Client: How does a binder grip a surface that mixes greasy side chains, acidic groups and exposed loop backbone? The target is NADH-quinone oxidoreductase subunit C from a Candidatus Bathyarchaeota archaeon.

Target: MRRSEIRKQLRIRARNIIVQRDRRFFVNIEKENLKRLMRRLMQMKNYTHLSMITALEVGSMIEVIYHVAFTDALVSVKVQTPKDEPIIPSIIDLIPGAALYEREIHDFFGVEFEGNPDLSPLLLPDGWPEGVYPLRKWWSADRILSKLGGRR

Starting 70-residue minibinder: QEELRRKLAIFAIILEYMRERVKNEEIAREMQELLEEIQKIIKDSGASAPELRRMIYRARPRLRYYRAQQ

Modelled complex:
């Protein structure tokens, strides 16, 4: 896998493709293009599967990262959404196995995945306070424990 | 690496919350064992990023299972 192969397949600018280390690529895209570009990436030779969806808060944005496995590379597709309007197109119509990954990101970060019919809690327990997304930077351990009704 | 430790710390809070509410004592004991594993690796300042990720991957299906026991 070469950066030029990704660039040609996705029809994006080379500066949006970062080579981190041997066969490890980061690809920055607009969230509105996520489904189209994921479809093109899945058509590449040696595509195997979606390995994981991860997320982190970066400034005023939530960054959601789709780790796409190939036999010869890992391509991490990065999209951003404002944390006060955290909405991303679901990819479950392309990759049904993404459903549980999307639910986990919704649990921890509060990202709405448009088109996922079931974003009910996957890891957050019954009785977890609404609006408490525990991997957002605002939610320290002390703040979470206070919302849960005490420090146990 | 700090983000990984933070995710494990959140897993520990969730696990403790559930453990205190589960009726089955054998499941509660399994949850306590997992909680202790997570706390141990969080405190291990020498734990590498691959080790922290491995613990997250091992813990996630267990948390999902224990949540379903509520």
């Amino acid at each position: 896998m070469r950066r030029s192969e990704i660039r040609k397949q996705l029809r994006i600018r080379a500066r949006n493709i970062i080579v981190q280390r041997d066969r490890r690529f980061f690809v920055n895209i607009e969230k509105e293009n996520l489904k189209r570009l994921m479809r093109r990436l899945m058509q590449m030779k040696n595509y195997t599967h979606l390995s994981m969806i991860t997320a982190l808060e970066v400034g005023s944005m939530i960054e959601v990262i789709y780790h796409v496995a190939f036999t010869d590379a890992l391509v991490s597709v990065k999209v951003q959404t404002p944390k006060d309007e955290p909405i991303i197109p679901s990819i479950i119509d392309l990759i049904p196995g993404a459903a549980l990954y999307e639910r986990e990101i919704h649990d921890f970060f509060g990202v709405e995945f448009e088109g996922n019919p079931d974003l009910s809690p996957l890891l957050l327990p019954d009785g977890w306070p609404e609006g408490v997304y525990p991997l957002r930077k605002w939610w320290s351990a002390d703040r979470i424990l206070s919302k849960l009704g005490g420090r146990r | 690496q700090e983000e990984l430790r933070r995710k494990l710390a959140i897993f520990a809070i969730i696990l403790e919350y559930m453990r205190e509410r589960v009726k089955n004592e054998e499941i509660a004991r399994e949850m306590q064992e997992l909680l202790e594993e997570i706390q141990k690796i969080i405190k291990d300042s020498g734990a590498s990023a691959p080790e922290l990720r491995r613990m997250i991957y091992r813990a996630r299906p267990r948390l999902r299972y224990y949540r379903a026991q509520q």

Consultant: It has to cover nonpolar surface while leaving polar groups with partners. All structures and outcomes here are computed predictions, unconfirmed by experiment. Replacements are always in the binder, and residues numbered above 70 are the target's.

Client: The first trial makes Lys7→Asp, Glu20→Trp, Arg67→Val and Gln70→Pro. Lys7 pairs with Glu104. Arg67, on helix 3, lies along Pro121 to Leu124, hydrogen-bonds to the Leu124 backbone and pairs with Asp126.

Consultant: The calculation strongly disfavors it. Trp20 gains a backbone bond to Arg152, but Val67 keeps only nonpolar contacts and Asp7 cannot pair with Glu104. Those polar losses may outweigh the gain.

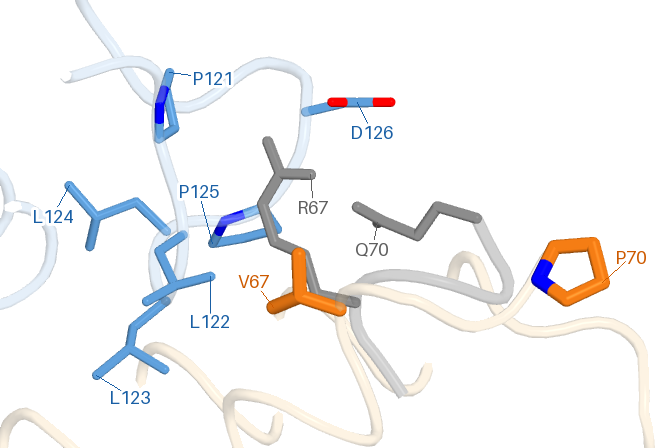
Arg67→Val and Gln70→Pro beside Pro121 to Asp126, with old side chains gray, new ones orange and target residues blue. In every panel, a dashed line is a polar contact in that particular model; only those that persist from model to model count as bonds in the text.

Client: What about Glu3→Ala, Ile10→Ala and Leu63→Phe? Ile10, on helix 1, rests against Phe108, Pro134 and Leu135; the others make little or no contact.

Consultant: Strongly disfavored. Ala10 hardly reaches the target, and binder Arg6 loses two backbone bonds. Isoleucine's bulk probably helps seat the helix.

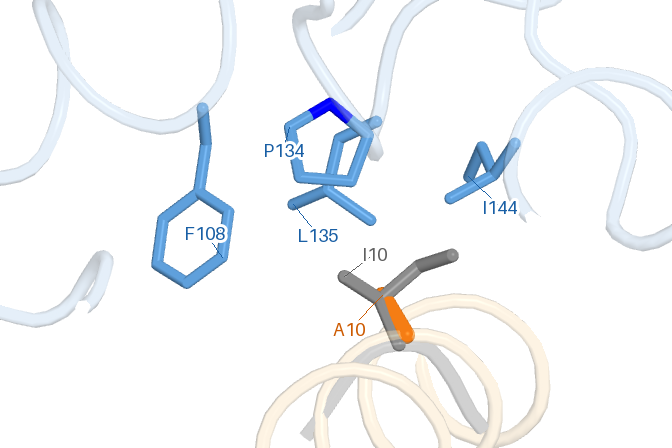
Ile10→Ala near Phe108, Pro134 and Leu135.

Client: And Glu16→Asp, Tyr57→Glu and Arg60→Lys? Only Arg60 has a steady partner, Glu104.

Consultant: The calculation is indifferent, so the start remains the running best. Lys60 keeps the salt bridge, suggesting either cation serves. Binder Lys7 loses its own bridge without evident cost.

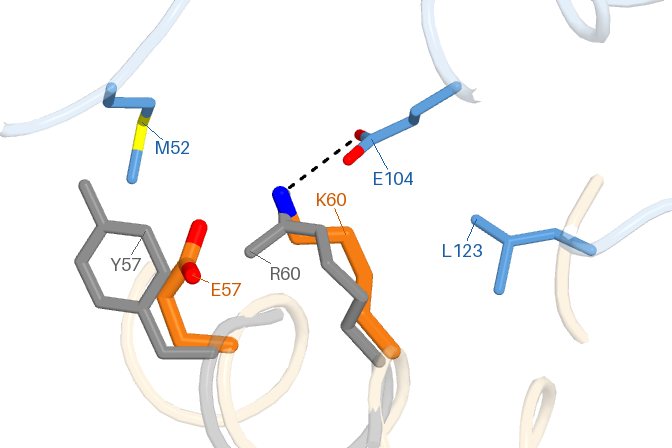
Arg60→Lys and Tyr57→Glu near target Met52 and Glu104.

Client: Take Lys7→Trp, Ile10→Thr, Ile13→Glu and Arg21→Lys. Lys7 and Ile10 share Leu135, while Ile13 touches Ala141.

Consultant: This set is heavily disfavored. Trp7 reaches Phe108 and Trp128, but the binder shifts and its Arg6 loses three backbone bonds. Added bulk at 7 or polarity at 10 and 13 could be responsible.

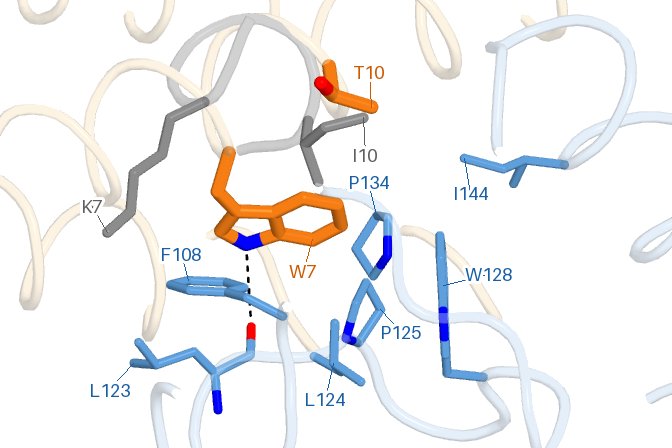
Lys7→Trp and Ile10→Thr near Phe108, Trp128 and Pro134.

Client: How about Lys7→Asp, Phe11→Tyr, Glu20→Arg and Arg67→Leu? Phe11 meets Phe108, and both original cations form salt bridges.

Consultant: They are disfavored by a wide margin. Tyr11 still meets Phe108 and Leu67 covers Leu122 to Pro125, but both bridges and the Leu124 bond vanish. Nonpolar contact seems a poor substitute.

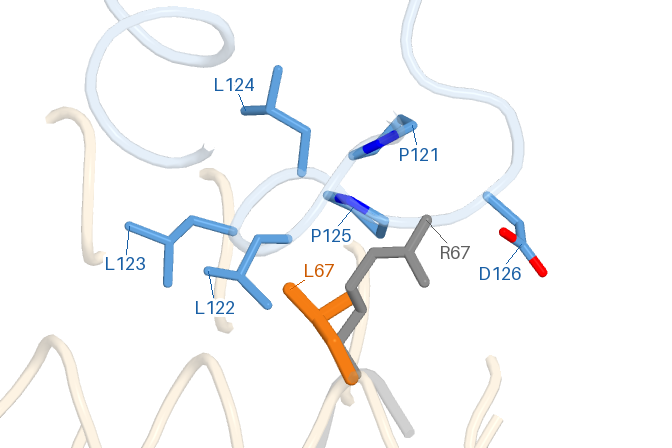
Arg67→Leu beside Pro121 to Asp126.

Client: Next come Arg6→Lys, Ile13→Val, Ile14→Leu and Tyr17→Asn. Arg6 bonds to the backbone of Pro134, Leu135, Arg136 and Trp139; Tyr17 spans Pro125 and Leu148.

Consultant: The calculation disfavors them. Leu14 keeps isoleucine's partners and Val13 adds Leu145, but Lys6 bonds to just two residues and Asn17 misses Leu148. Arginine's forked hydrogen-bond donor and tyrosine's ring may both matter.

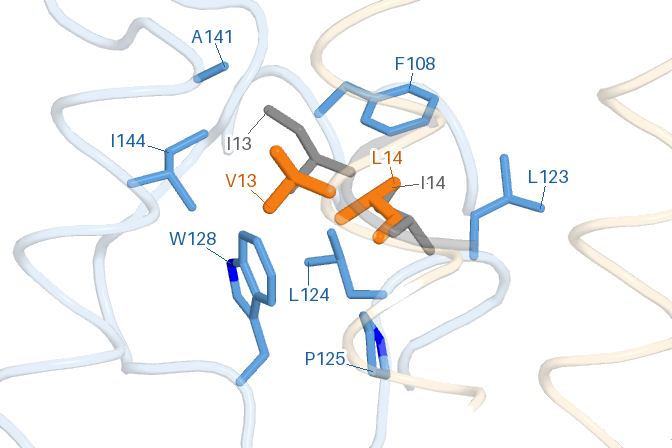
Ile14→Leu and Ile13→Val near Leu124, Trp128 and Ala141.

Client: What of Lys7→Leu, Phe11→Leu and Arg67→Ala, whose partners include Glu104, Phe108 and Asp126 respectively?

Consultant: That trial is strongly disfavored. All three contacts disappear, and Ala67 touches only Leu123. Both helices probably lose purchase.

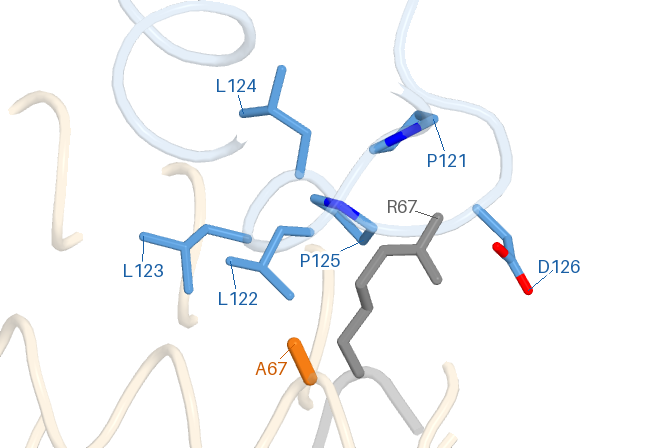
Arg67→Ala beside Pro121 to Asp126.

Client: Consider Glu20→Asp, Arg60→Glu, Leu63→Tyr and Arg64→Lys. Arg60 pairs with Glu104, and Arg64 leans on Leu122.

Consultant: The calculation sharply disfavors these. Tyr63 bonds to the Leu123 backbone and Lys64 moves onto that residue, but Glu60 puts one acid beside another, Glu104. Repulsion is a likely contributor.

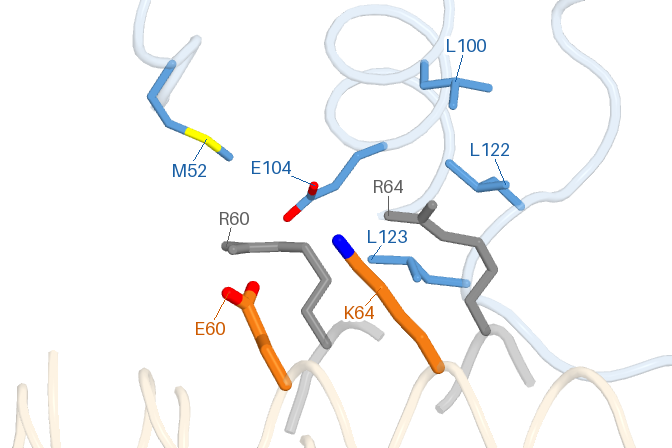
Arg64→Lys and Arg60→Glu near Glu104, Leu122 and Leu123.

Client: And Glu3→Met, Phe11→Ala, Glu20→Leu and Gln70→Arg? Phe11 sits against Phe108, while Gln70 grazes Pro125 and Asp126.

Consultant: Heavily disfavored. Leu20 brushes Arg152, and the other new residues find no steady partner. Losing the contact between aromatic rings is the simplest explanation, though it is not isolated.

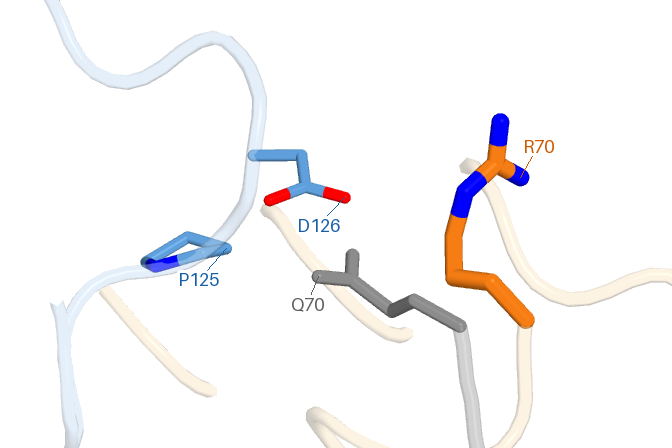
Gln70→Arg near Pro125 and Asp126.

Client: How do Tyr17→Lys, Glu20→Thr, Arg60→Lys and Arg67→Tyr fare? Tyr17 reaches Leu148, and the arginines pair with Glu104 and Asp126.

Consultant: They are disfavored. Lys60 holds its bridge, but Lys17 loses Leu148, and Tyr67 lies along the loop without arginine's polar links. Either loss could account for it.

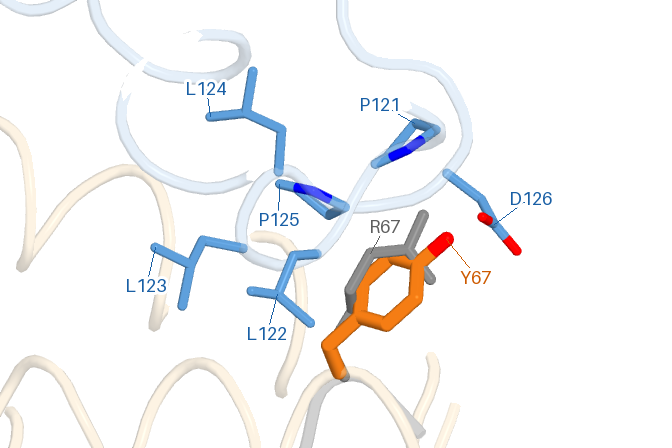
Arg67→Tyr beside Pro121 to Asp126.

Client: What about Ile13→Val, Leu63→Met, Arg64→Val and Arg67→Lys? Ile13 touches Ala141, Leu63 grazes Leu123, Arg64 meets Leu122, and Arg67 holds Leu124 and Asp126.

Consultant: The calculation favors this trial, and all four replacements enter the running best. Val13 contacts Ala141, Ile144 and Leu145; Val64 covers Leu122 and Leu123; Lys67 keeps both polar links. Met63 stays peripheral, and binder Lys7 loses its bridge. Compact valines may fit these nonpolar patches better, but no single replacement can take the credit.

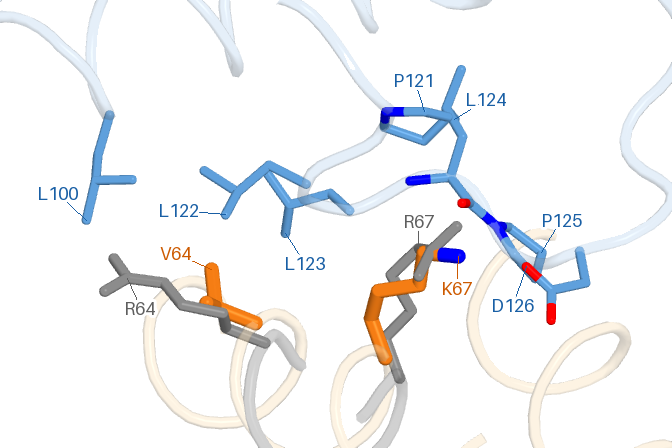
Arg67→Lys and Arg64→Val beside Pro121 to Asp126.

Client: On that design, take Ile10→Val, Phe11→Leu, Met63→Lys and Lys67→Met. Ile10 now touches Pro134, Leu135, Ser140 and Ile144; Phe11 meets Phe108, and Lys67 pairs with Asp126.

Consultant: The combination is strongly disfavored. Val10 loses Leu135, Leu11 trades Phe108 for Leu135, and Met67 has no steady contact. Length without charge seems insufficient at 67.

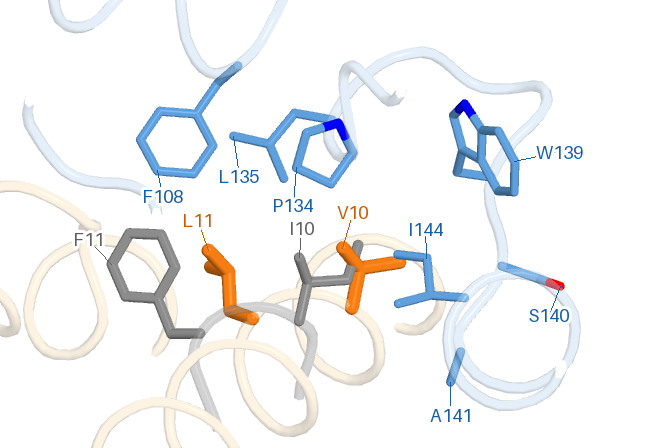
Ile10→Val and Phe11→Leu near Phe108, Pro134 and Leu135.

Client: And Lys7→Arg, Val13→Leu, Ile14→Met and Arg60→Ala? Ile14 sits against Leu124, Pro125 and Trp128, while Arg60 pairs with Glu104.

Consultant: Disfavored by the calculation. Arg7 bonds to the backbone of target Ala55, and Leu13 and Met14 gain partners. Yet the Glu104 bridge goes, as do two backbone bonds from binder Arg6, which may matter more.

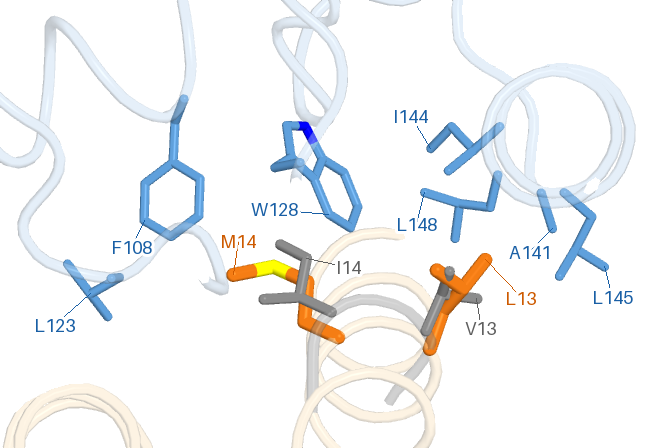
Ile14→Met and Val13→Leu near Phe108, Trp128 and Ala141.

Client: Then Lys7→Glu, Ala9→Ile and Met63→Glu? Lys7 rests on Leu135; the others skim Ala141 and Leu123.

Consultant: The calculation heavily disfavors them. The binder shifts, Glu7 only brushes Leu135, and binder Val64 leaves both its leucines. Added negative charge plausibly suits this acid-bearing site poorly.

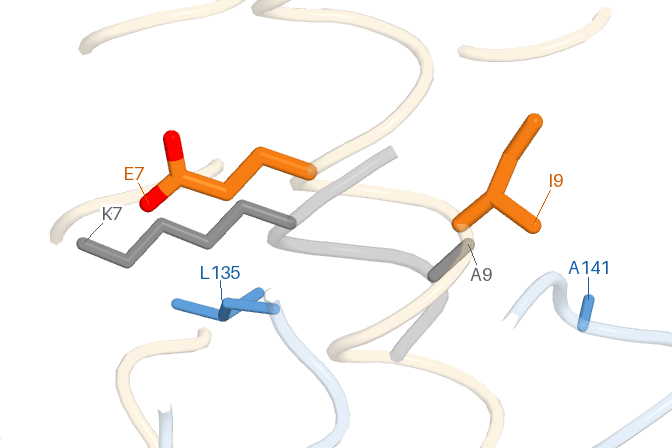
Lys7→Glu and Ala9→Ile near Leu135 and Ala141.

Client: Consider Ile10→Ala, Val64→Ala, Lys67→Val and Gln70→Arg. Ile10 reaches Ser140 and Ile144, and the others line the loop from Pro121 to Asp126.

Consultant: These are disfavored by a large margin. Arg70 takes over the Asp126 bridge, but both alanines make only glancing contact and Val67 loses the Leu124 bond. A relocated bridge apparently cannot offset so much trimming.

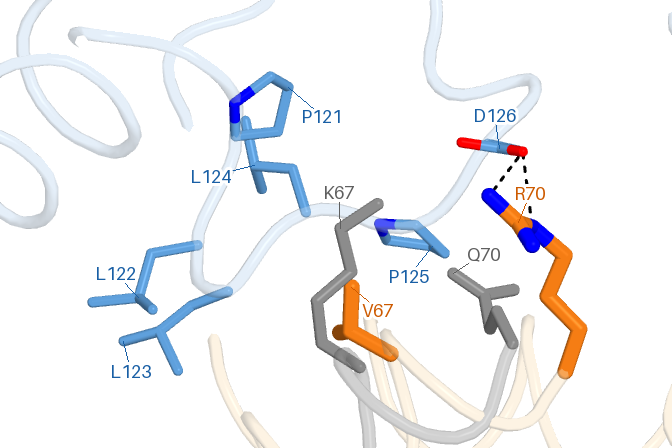
Lys67→Val and Gln70→Arg beside Pro121 to Asp126.

Client: What of Met18→Ala, Ala28→Arg and Arg60→Lys? Met18 touches Pro125, Ala28 on helix 2 has no steady partner, and Arg60 pairs with Glu104.

Consultant: This set is favored, and all three replacements are kept. Ala18 still meets Pro125, Arg28 stays unengaged, and Lys60 adds Leu123 to its Glu104 contact. The contacts do not clearly explain the gain, especially as Arg60→Lys also appears in neutral and disfavored trials.

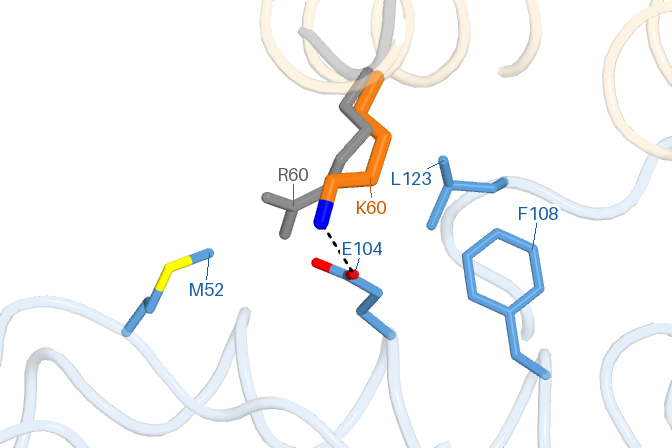
Arg60→Lys near Glu104 and Leu123.

Client: Which design is best overall?

Consultant: That one, with a confidently predicted interface. It carries Ile13→Val, Met18→Ala, Ala28→Arg, Arg60→Lys, Leu63→Met, Arg64→Val and Arg67→Lys.

Its sequence: QEELRRKLAIFAVILEYARERVKNEEIRREMQELLEEIQKIIKDSGASAPELRRMIYRAKPRMVYYKAQQ

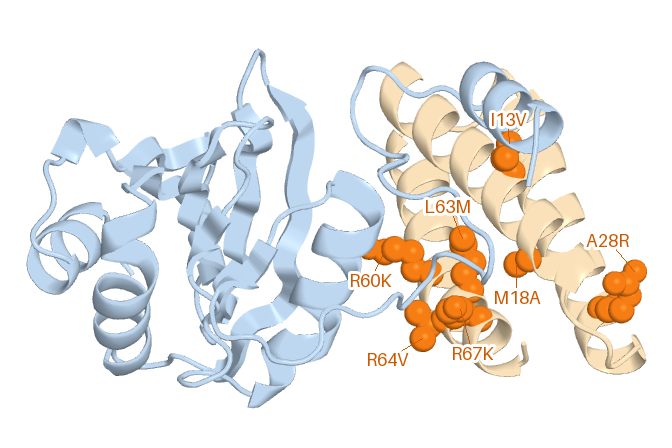
The final complex, with the target pale blue, the binder pale orange and side chains that differ from the start as orange spheres.

Client: So what does this target want?

Consultant: On binder helix 1, the predictions favor Arg6 bonding to the backbone around Arg136, followed by a nonpolar face: Ile10 on Pro134 and Leu135, Phe11 on Phe108, Val13 by Ala141, Ile14 against Trp128, and Tyr17 reaching Leu148. On helix 3, they favor a cation at 60 for Glu104, a compact hydrophobe at 64 for Leu122 and Leu123, and a long cation at 67 for both the Leu124 backbone and Asp126.

They disfavor designs with acids at binder positions 7 or 60, smaller side chains at 10 or 11, or no charge at 67. Because the replacements come in groups, each preference remains an inference.